Substitutions in a minibinder against an MmcQ/YjbR family DNA-binding protein

The target is an MmcQ/YjbR family DNA-binding protein from Bacillota.

Target sequence: MTSADWIKEAIQEKAGVEMDFKLEWDAFRFLLFHKMFAMLGYNKEREPILTLKLPPEEGAWYREEYDFITEGYYMNKVHWISIRYEETDQQLLAELMDKSYEHFLRTLTKKQQQQIYELQHGK

Starting binder: GPVTADISEEYGRDPRFRAFIARLLRELAALRRRLTPDELRAYVLARFEGSGLVDEPSVLQFDYPDRVVFGVLDRDQAEAATIRVPR

The two are predicted to dock like this:
Amino acid sequence: MTSADWIKEAIQEKAGVEMDFKLEWDAFRFLLFHKMFAMLGYNKEREPILTLKLPPEEGAWYREEYDFITEGYYMNKVHWISIRYEETDQQLLAELMDKSYEHFLRTLTKKQQQQIYELQHGK
Amino acid sequence: GPVTADISEEYGRDPRFRAFIARLLRELAALRRRLTPDELRAYVLARFEGSGLVDEPSVLQFDYPDRVVFGVLDRDQAEAATIRVPR
Repeated sequence: MTSADWIKEAIQEKAGVEMDFKLEWDAFRFLLFHKMFAMLGYNKEREPILTLKLPPEEGAWYREEYDFITEGYYMNKVHWISIRYEETDQQLLAELMDKSYEHFLRTLTKKQQQQIYELQHGK
Repeated sequence: GPVTADISEEYGRDPRFRAFIARLLRELAALRRRLTPDELRAYVLARFEGSGLVDEPSVLQFDYPDRVVFGVLDRDQAEAATIRVPR
């Protein structure tokens, strides 16, 4: 199983996540209620990257701590990071994907948050 | 080949957005021989920012040997358009 395959599986296990492949972007998108919170694709140098939305202060900390984490590729630099995920392990990636998902959930409406909660605790 | 766009269903319901895209495509067709892909991206971003039709736009750039593709996202990362500029 490739790192990219594992990332896709891990994000899709999260309640309410939809995934599609945008051929012309050469990227997988991960959405909640039609809003993208993560993208799995490539940077300009064709390095494989995972781009995630995070709270600004957390994103800034990760970019300072790890050289394989940069500002979001063509995204809002305050809110997004890009990870050269082949240069790190699954534990850090899982942590970042969890943080991104939970952060994004808090930006949804109360109704949408309740719908996600019901998916997590029901059928 | 021509400069084309796919417009998202949500943004495409607004005739002002459709008219803006049609105008932008003509502008890009005139500019593509004079601007680099990076300069075209900056132009697209500035035009979307100036239009007021998309809140806090972001423009993704995807370079190919025969074209450059721009993905345009709003503040909530919903897609507004995908624009293709052949070289």

All structures and outcomes here are computed predictions, and none comes from a binding experiment.

Round 1. Predicted binding by the F62N+R84N variant falls far behind that of the reference, the best design so far and here the starting binder. Asn62 still lies against the target's Trp25 and adds a hydrogen bond to its backbone, but offers much less nonpolar surface than Phe62. Asn84 gives up the arginine's salt bridge to the target's Glu24. Either change could be costly.

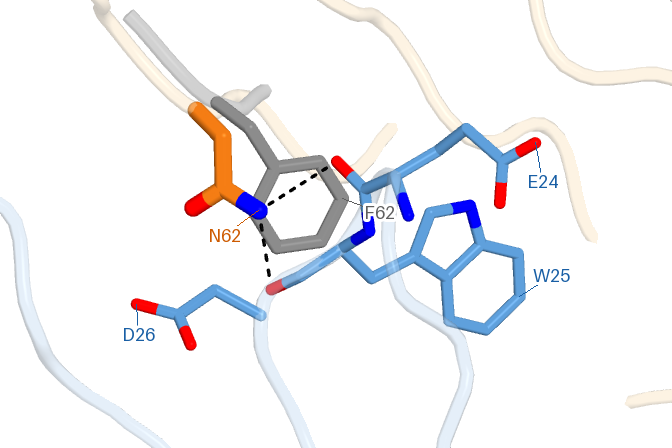
F62N beside the target's Glu24, Trp25 and Asp26, with the old side chain gray, the new one orange and target residues blue. Dashes in these pictures mark polar contacts in a single prediction; the text counts only contacts that most of the models share.

Round 2. The F62T+V69T+Q77L variant looks, as modelled, like a much worse binder than the reference. Both threonines hydrogen-bond to the target's Glu24 backbone, while Leu77 exchanges a hydrogen bond to the target's Lys53 for contact with Met75. The binder's Glu79 also loses its salt bridge to the target's Arg29. Again, new hydrogen bonds seem unable to offset the other changes.

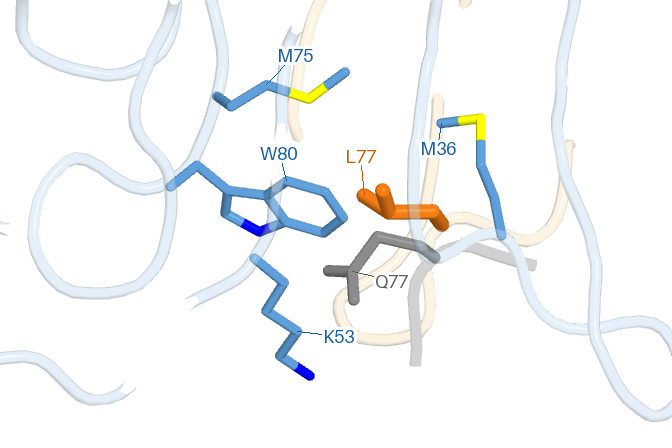
Q77L with the target's Met36, Lys53, Met75 and Trp80.

Round 3. My read on L60F+D63N+E79D is a probable loss in predicted affinity. Leu60 sits among the target's Trp25, Met39, Tyr74 and Met75, and Phe60 reaches Met36 in place of Met75. Asp79 keeps the salt bridges to the target's Lys22 and Arg29, but the shorter side chain no longer rests on Trp25. Position 63 hardly meets the target, so altered packing at 60 or 79 is the likelier cause.

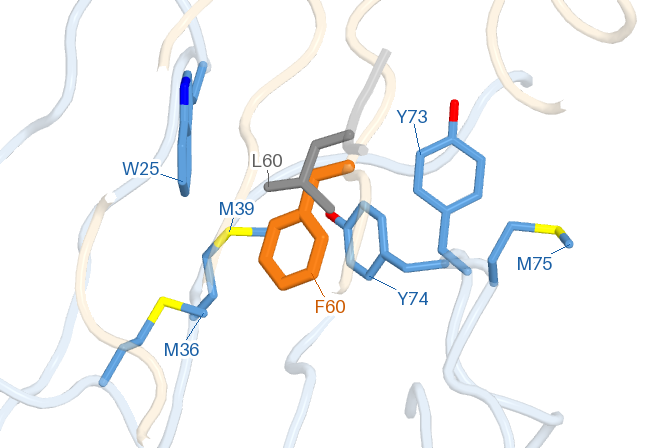
L60F among the target's Trp25, Met36, Met39, Tyr73, Tyr74 and Met75.

Round 4. With F62L+D76S in place, the binder is predicted to underperform the reference badly. Phe62 lies against the target's Trp25 in the reference, and Asp76 against Lys35. The variant cannot be placed reliably on the target, so contacts cannot explain the result.

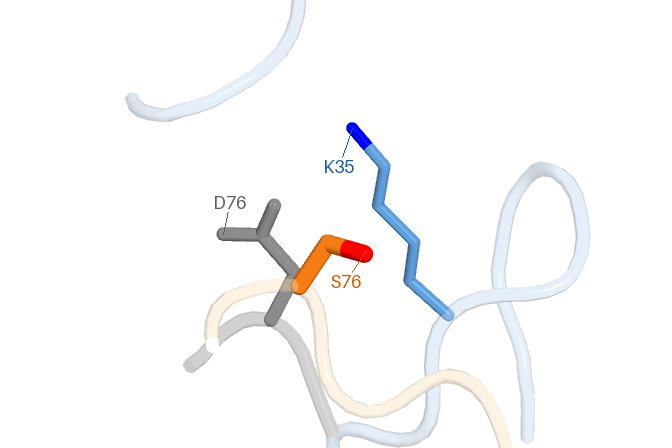
D76S next to the target's Lys35.

Round 5. Adding Y64F+V69A is expected to make binding far weaker. Phe64 touches the target's Glu24 but lacks the hydroxyl with which Tyr64 bonds to its backbone, a plausible source of the loss. Position 69 only grazes Glu24 before and after. The binder's Thr82 also loses its hydrogen bond to the target's Trp25.

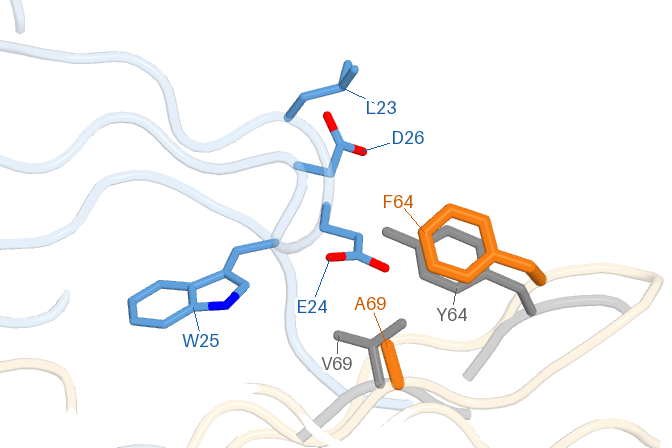
Y64F and V69A near the target's Leu23, Glu24, Trp25 and Asp26.

Round 6. With G71A+L73I, the modelled complex seems more tightly bound. Ala71 adds a methyl group against the target's Trp25, and Ile73, a residue well suited to its strand, keeps the leucine's contacts with Trp25 and Met75. Near the target's Glu24, the binder's Arg67 gains a salt bridge and the like-charged Asp6 is no longer close, although Thr82 loses its bond to Trp25. Packing and charge may both contribute. This variant becomes the reference.

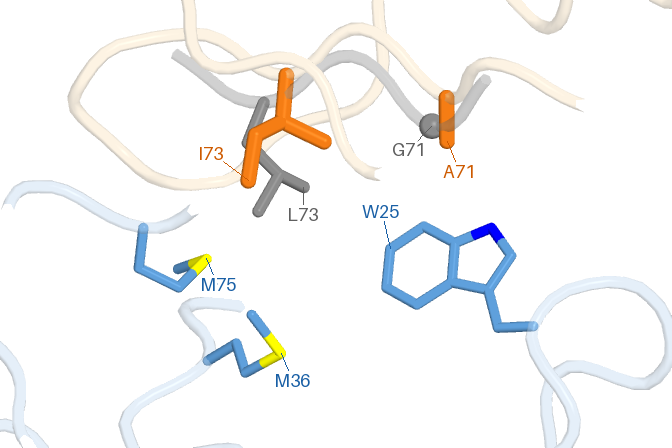
L73I and G71A with the target's Trp25, Met36 and Met75.

Round 7. Computed binding by the F62H+I73K+E79K variant trails that of the reference by a wide margin. No dependable pose emerges. All three original residues touch the target's Trp25, so the variant plausibly suffers from making that nonpolar contact more polar, and from reversing the charge that pairs with the target's Lys22.

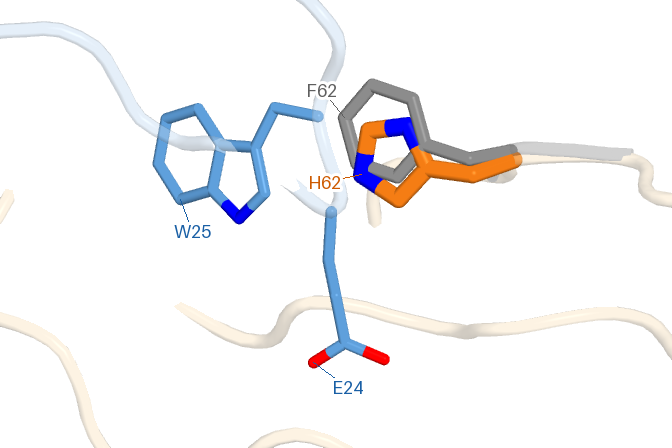
F62H, laid onto the earlier design's pose, beside the target's Glu24 and Trp25.

Round 8. The F62I+R84K variant looks like a far poorer binder in the prediction. Ile62 still contacts the target's Trp25, while Lys84 touches Glu24 without forming the arginine's salt bridge. Keeping the chemical class is evidently not enough: isoleucine's early branch may fit poorly, or the pairing may need arginine's longer reach.

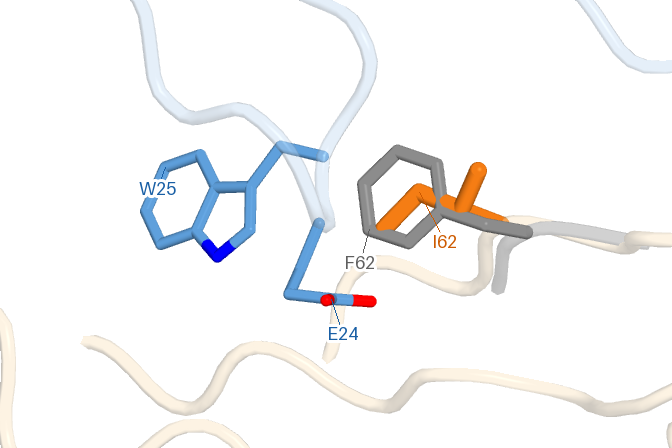
F62I beside the target's Glu24 and Trp25.

Round 9. R41F+E79Y probably brings a large drop in computed affinity. Phe41 loses the arginine's contact with the target's Tyr74. Tyr79 stays on the target's Trp25 but cannot form a salt bridge with Lys22, and the binder's Arg67 loses its pairing with the target's Glu24. The added rings apparently do not repay these losses.

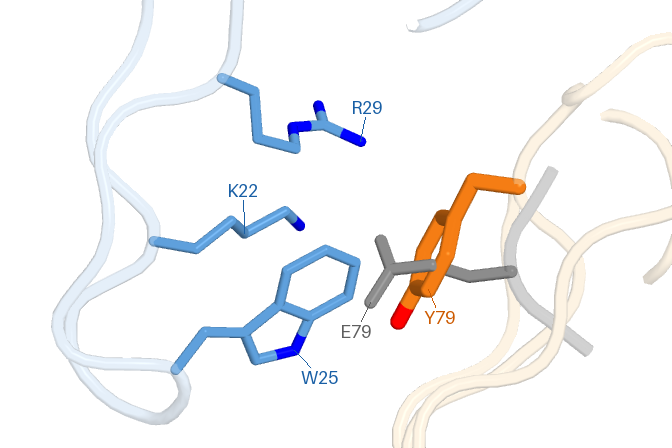
E79Y with the target's Lys22, Trp25 and Arg29.

Round 10. With F62I+Y64F, the binder appears in the model to fall far short of the reference. Ile62 remains on the target's Trp25, but the hydrogen bond from position 64 to the target's Glu24 backbone disappears, as does the salt bridge from the binder's Arg67. Both substitutions have now done poorly in two pairings, which casts suspicion on each without isolating either.

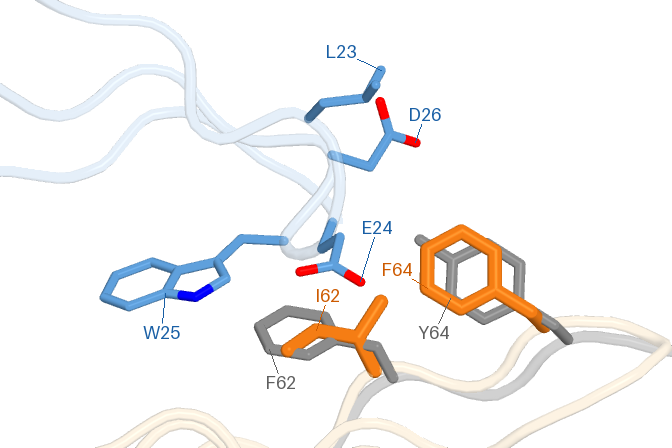
Y64F and F62I near the target's Leu23, Glu24, Trp25 and Asp26.

Round 11. Introducing A71I+E79P should greatly weaken binding, according to the prediction. The variant has no trustworthy placement. Isoleucine may crowd the space where Ala71 meets the target's Trp25, while proline removes the charge facing the target's Lys22 and could distort the binder's loop.

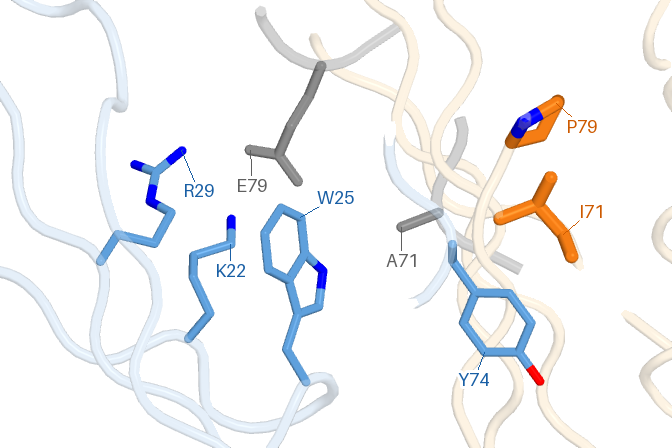
E79P and A71I, laid onto the earlier design's pose, with the target's Lys22, Trp25, Arg29 and Tyr74.

Round 12. With P37A+A71G+Q77G, the predicted complex seems tighter. Gly77 gives up side-chain packing on the target's Met36 and Trp80 and forms a backbone-to-backbone hydrogen bond with Met36, perhaps because glycine lets the loop come closer. The binder's Glu56 gains a hydrogen bond to the target's His79, and its Ser58 settles against the target's Met75. Position 37 has no stable contact either way, and Gly71 only brushes Trp25, so the methyl added in round 6 is dispensable here. This variant becomes the reference, retaining Ile73.

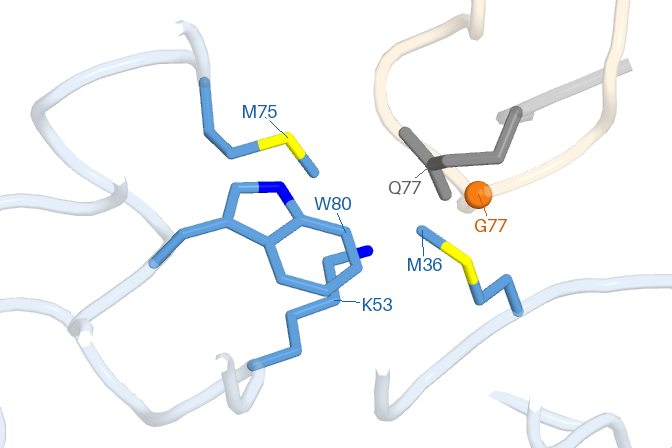
Q77G with the target's Met36, Lys53, Met75 and Trp80.

Round 13. Predicted binding by the F62L+A78F variant resembles that of the reference, which stays unchanged. Leu62 holds the contact with the target's Trp25, and Phe78 adds packing on the target's His34 and Lys35 without a net benefit. Position 62 therefore need not be aromatic. The loss in round 4 may reflect D76S or the earlier background.

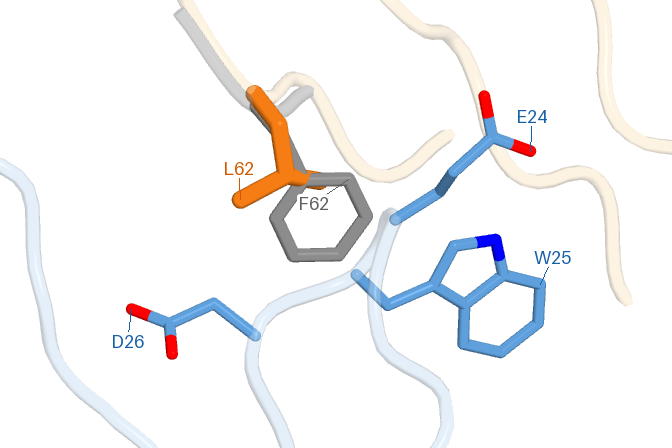
F62L beside the target's Glu24, Trp25 and Asp26.

Round 14. The D38T+E79R variant is predicted to be a much worse binder. Thr38 loses the salt bridge to the target's Lys44. Arg79 still lies on the target's Trp25, but puts a positive charge beside Lys22 and Arg29, both of which pair with Glu79 in the current reference. Lost attraction and new repulsion offer a ready explanation.

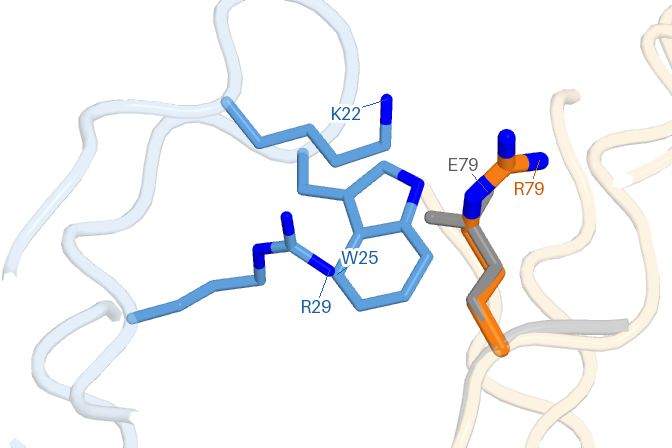
E79R with the target's Lys22, Trp25 and Arg29.

Round 15. My read on Q61H+F62L is probably no real difference in modelled affinity, so the reference stands. His61 lies on the target's Tyr74 as Gln61 does and adds a hydrogen bond to it. Leu62 again covers the target's Trp25, which the binder's Ile73 also contacts. The extra hydrogen bond brings no evident gain.

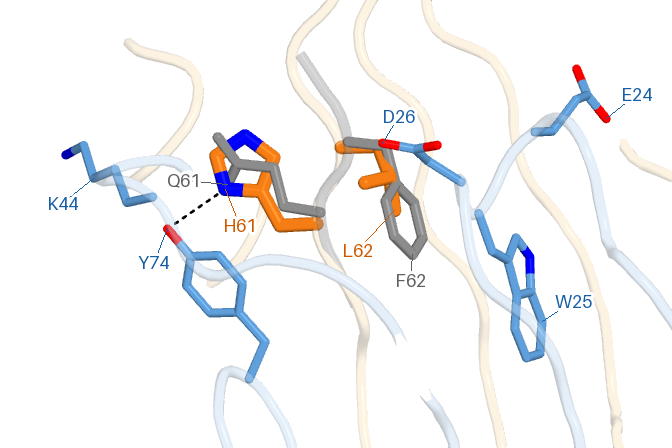
F62L and Q61H with the target's Glu24, Trp25, Asp26, Lys44 and Tyr74.

Round 16. With L60R+R67P in place, the binder is expected to underperform the reference severely. Arg60 keeps contact with the target's Trp25, Met39 and Tyr74 and bonds to the Tyr73 backbone, but leaves Met75 and brings a charge into a largely nonpolar patch. Position 67 has no stable target contact before or after, though proline could disrupt its strand.

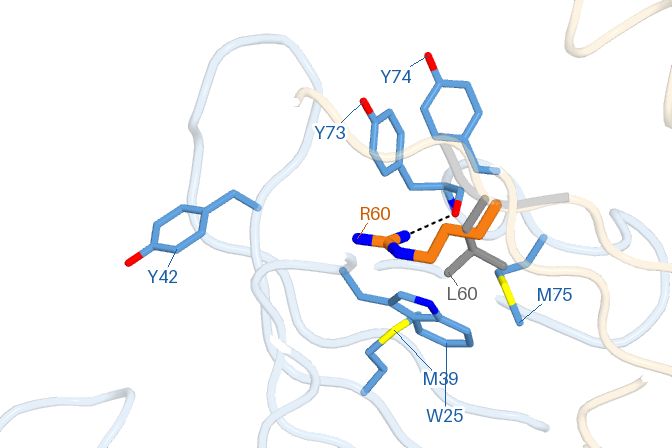
L60R among the target's Trp25, Met39, Tyr42, Tyr73, Tyr74 and Met75.

Round 17. Adding Q61L+F62L is predicted to make binding tighter. Leu61 lies on the target's Tyr74 and Leu62 on Trp25. The binder's Asp38 gains a hydrogen bond to Tyr74 and Ile73 contacts Trp25, while Leu60 loses touch with the target's Met75. This variant differs from that of round 15 only at position 61, suggesting that a nonpolar side chain suits the tyrosine ring better than histidine does. It becomes the reference.

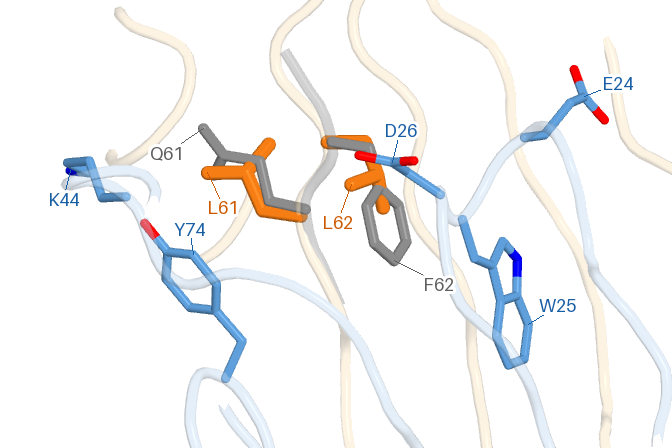
F62L and Q61L with the target's Glu24, Trp25, Asp26, Lys44 and Tyr74.

The round 17 design is the best overall. It carries P37A+Q61L+F62L+L73I+Q77G, has a confidently modelled interface, and is predicted to bind far better than the starting binder.

Final binder: GPVTADISEEYGRDPRFRAFIARLLRELAALRRRLTADELRAYVLARFEGSGLVDEPSVLLLDYPDRVVFGVIDRDGAEAATIRVPR

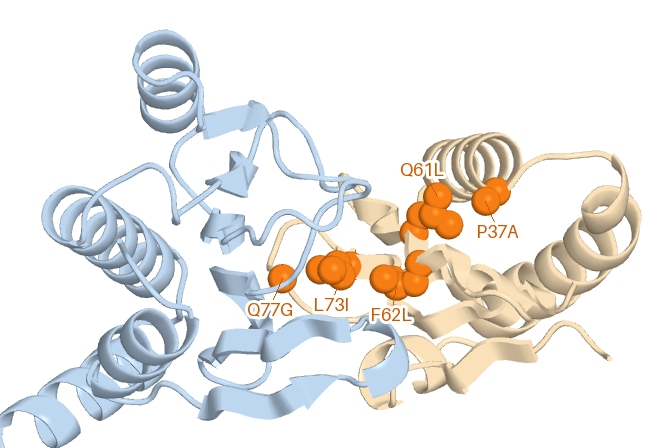
The final complex, with the target pale blue, the binder pale orange and side chains that differ from the start as orange spheres.

The predictions favor a nonpolar strand surface over the target's Trp25, Met39, Tyr74 and Met75, supplied by the binder's Leu60, Leu61, Leu62 and Ile73. Position 62 accepts phenylalanine or, in the later background, leucine, whereas every variant with a polar residue or isoleucine there fares poorly. Position 71 does well as glycine or alanine, and the favored loop has Gly77 bonding to the target's Met36 backbone.

Around that core, the predictions favor specific polar partners on the binder: Glu79 for the target's Lys22 and Arg29, Asp38 for Lys44, Arg41 for Tyr74, and Tyr64 and Arg84 for Glu24. They argue against replacing Glu79, removing the Tyr64 hydroxyl, putting charge at 60 or 73, or trading nonpolar packing for extra hydrogen bonds. Because every round combines substitutions, these preferences are firmer as a pattern than for any single residue.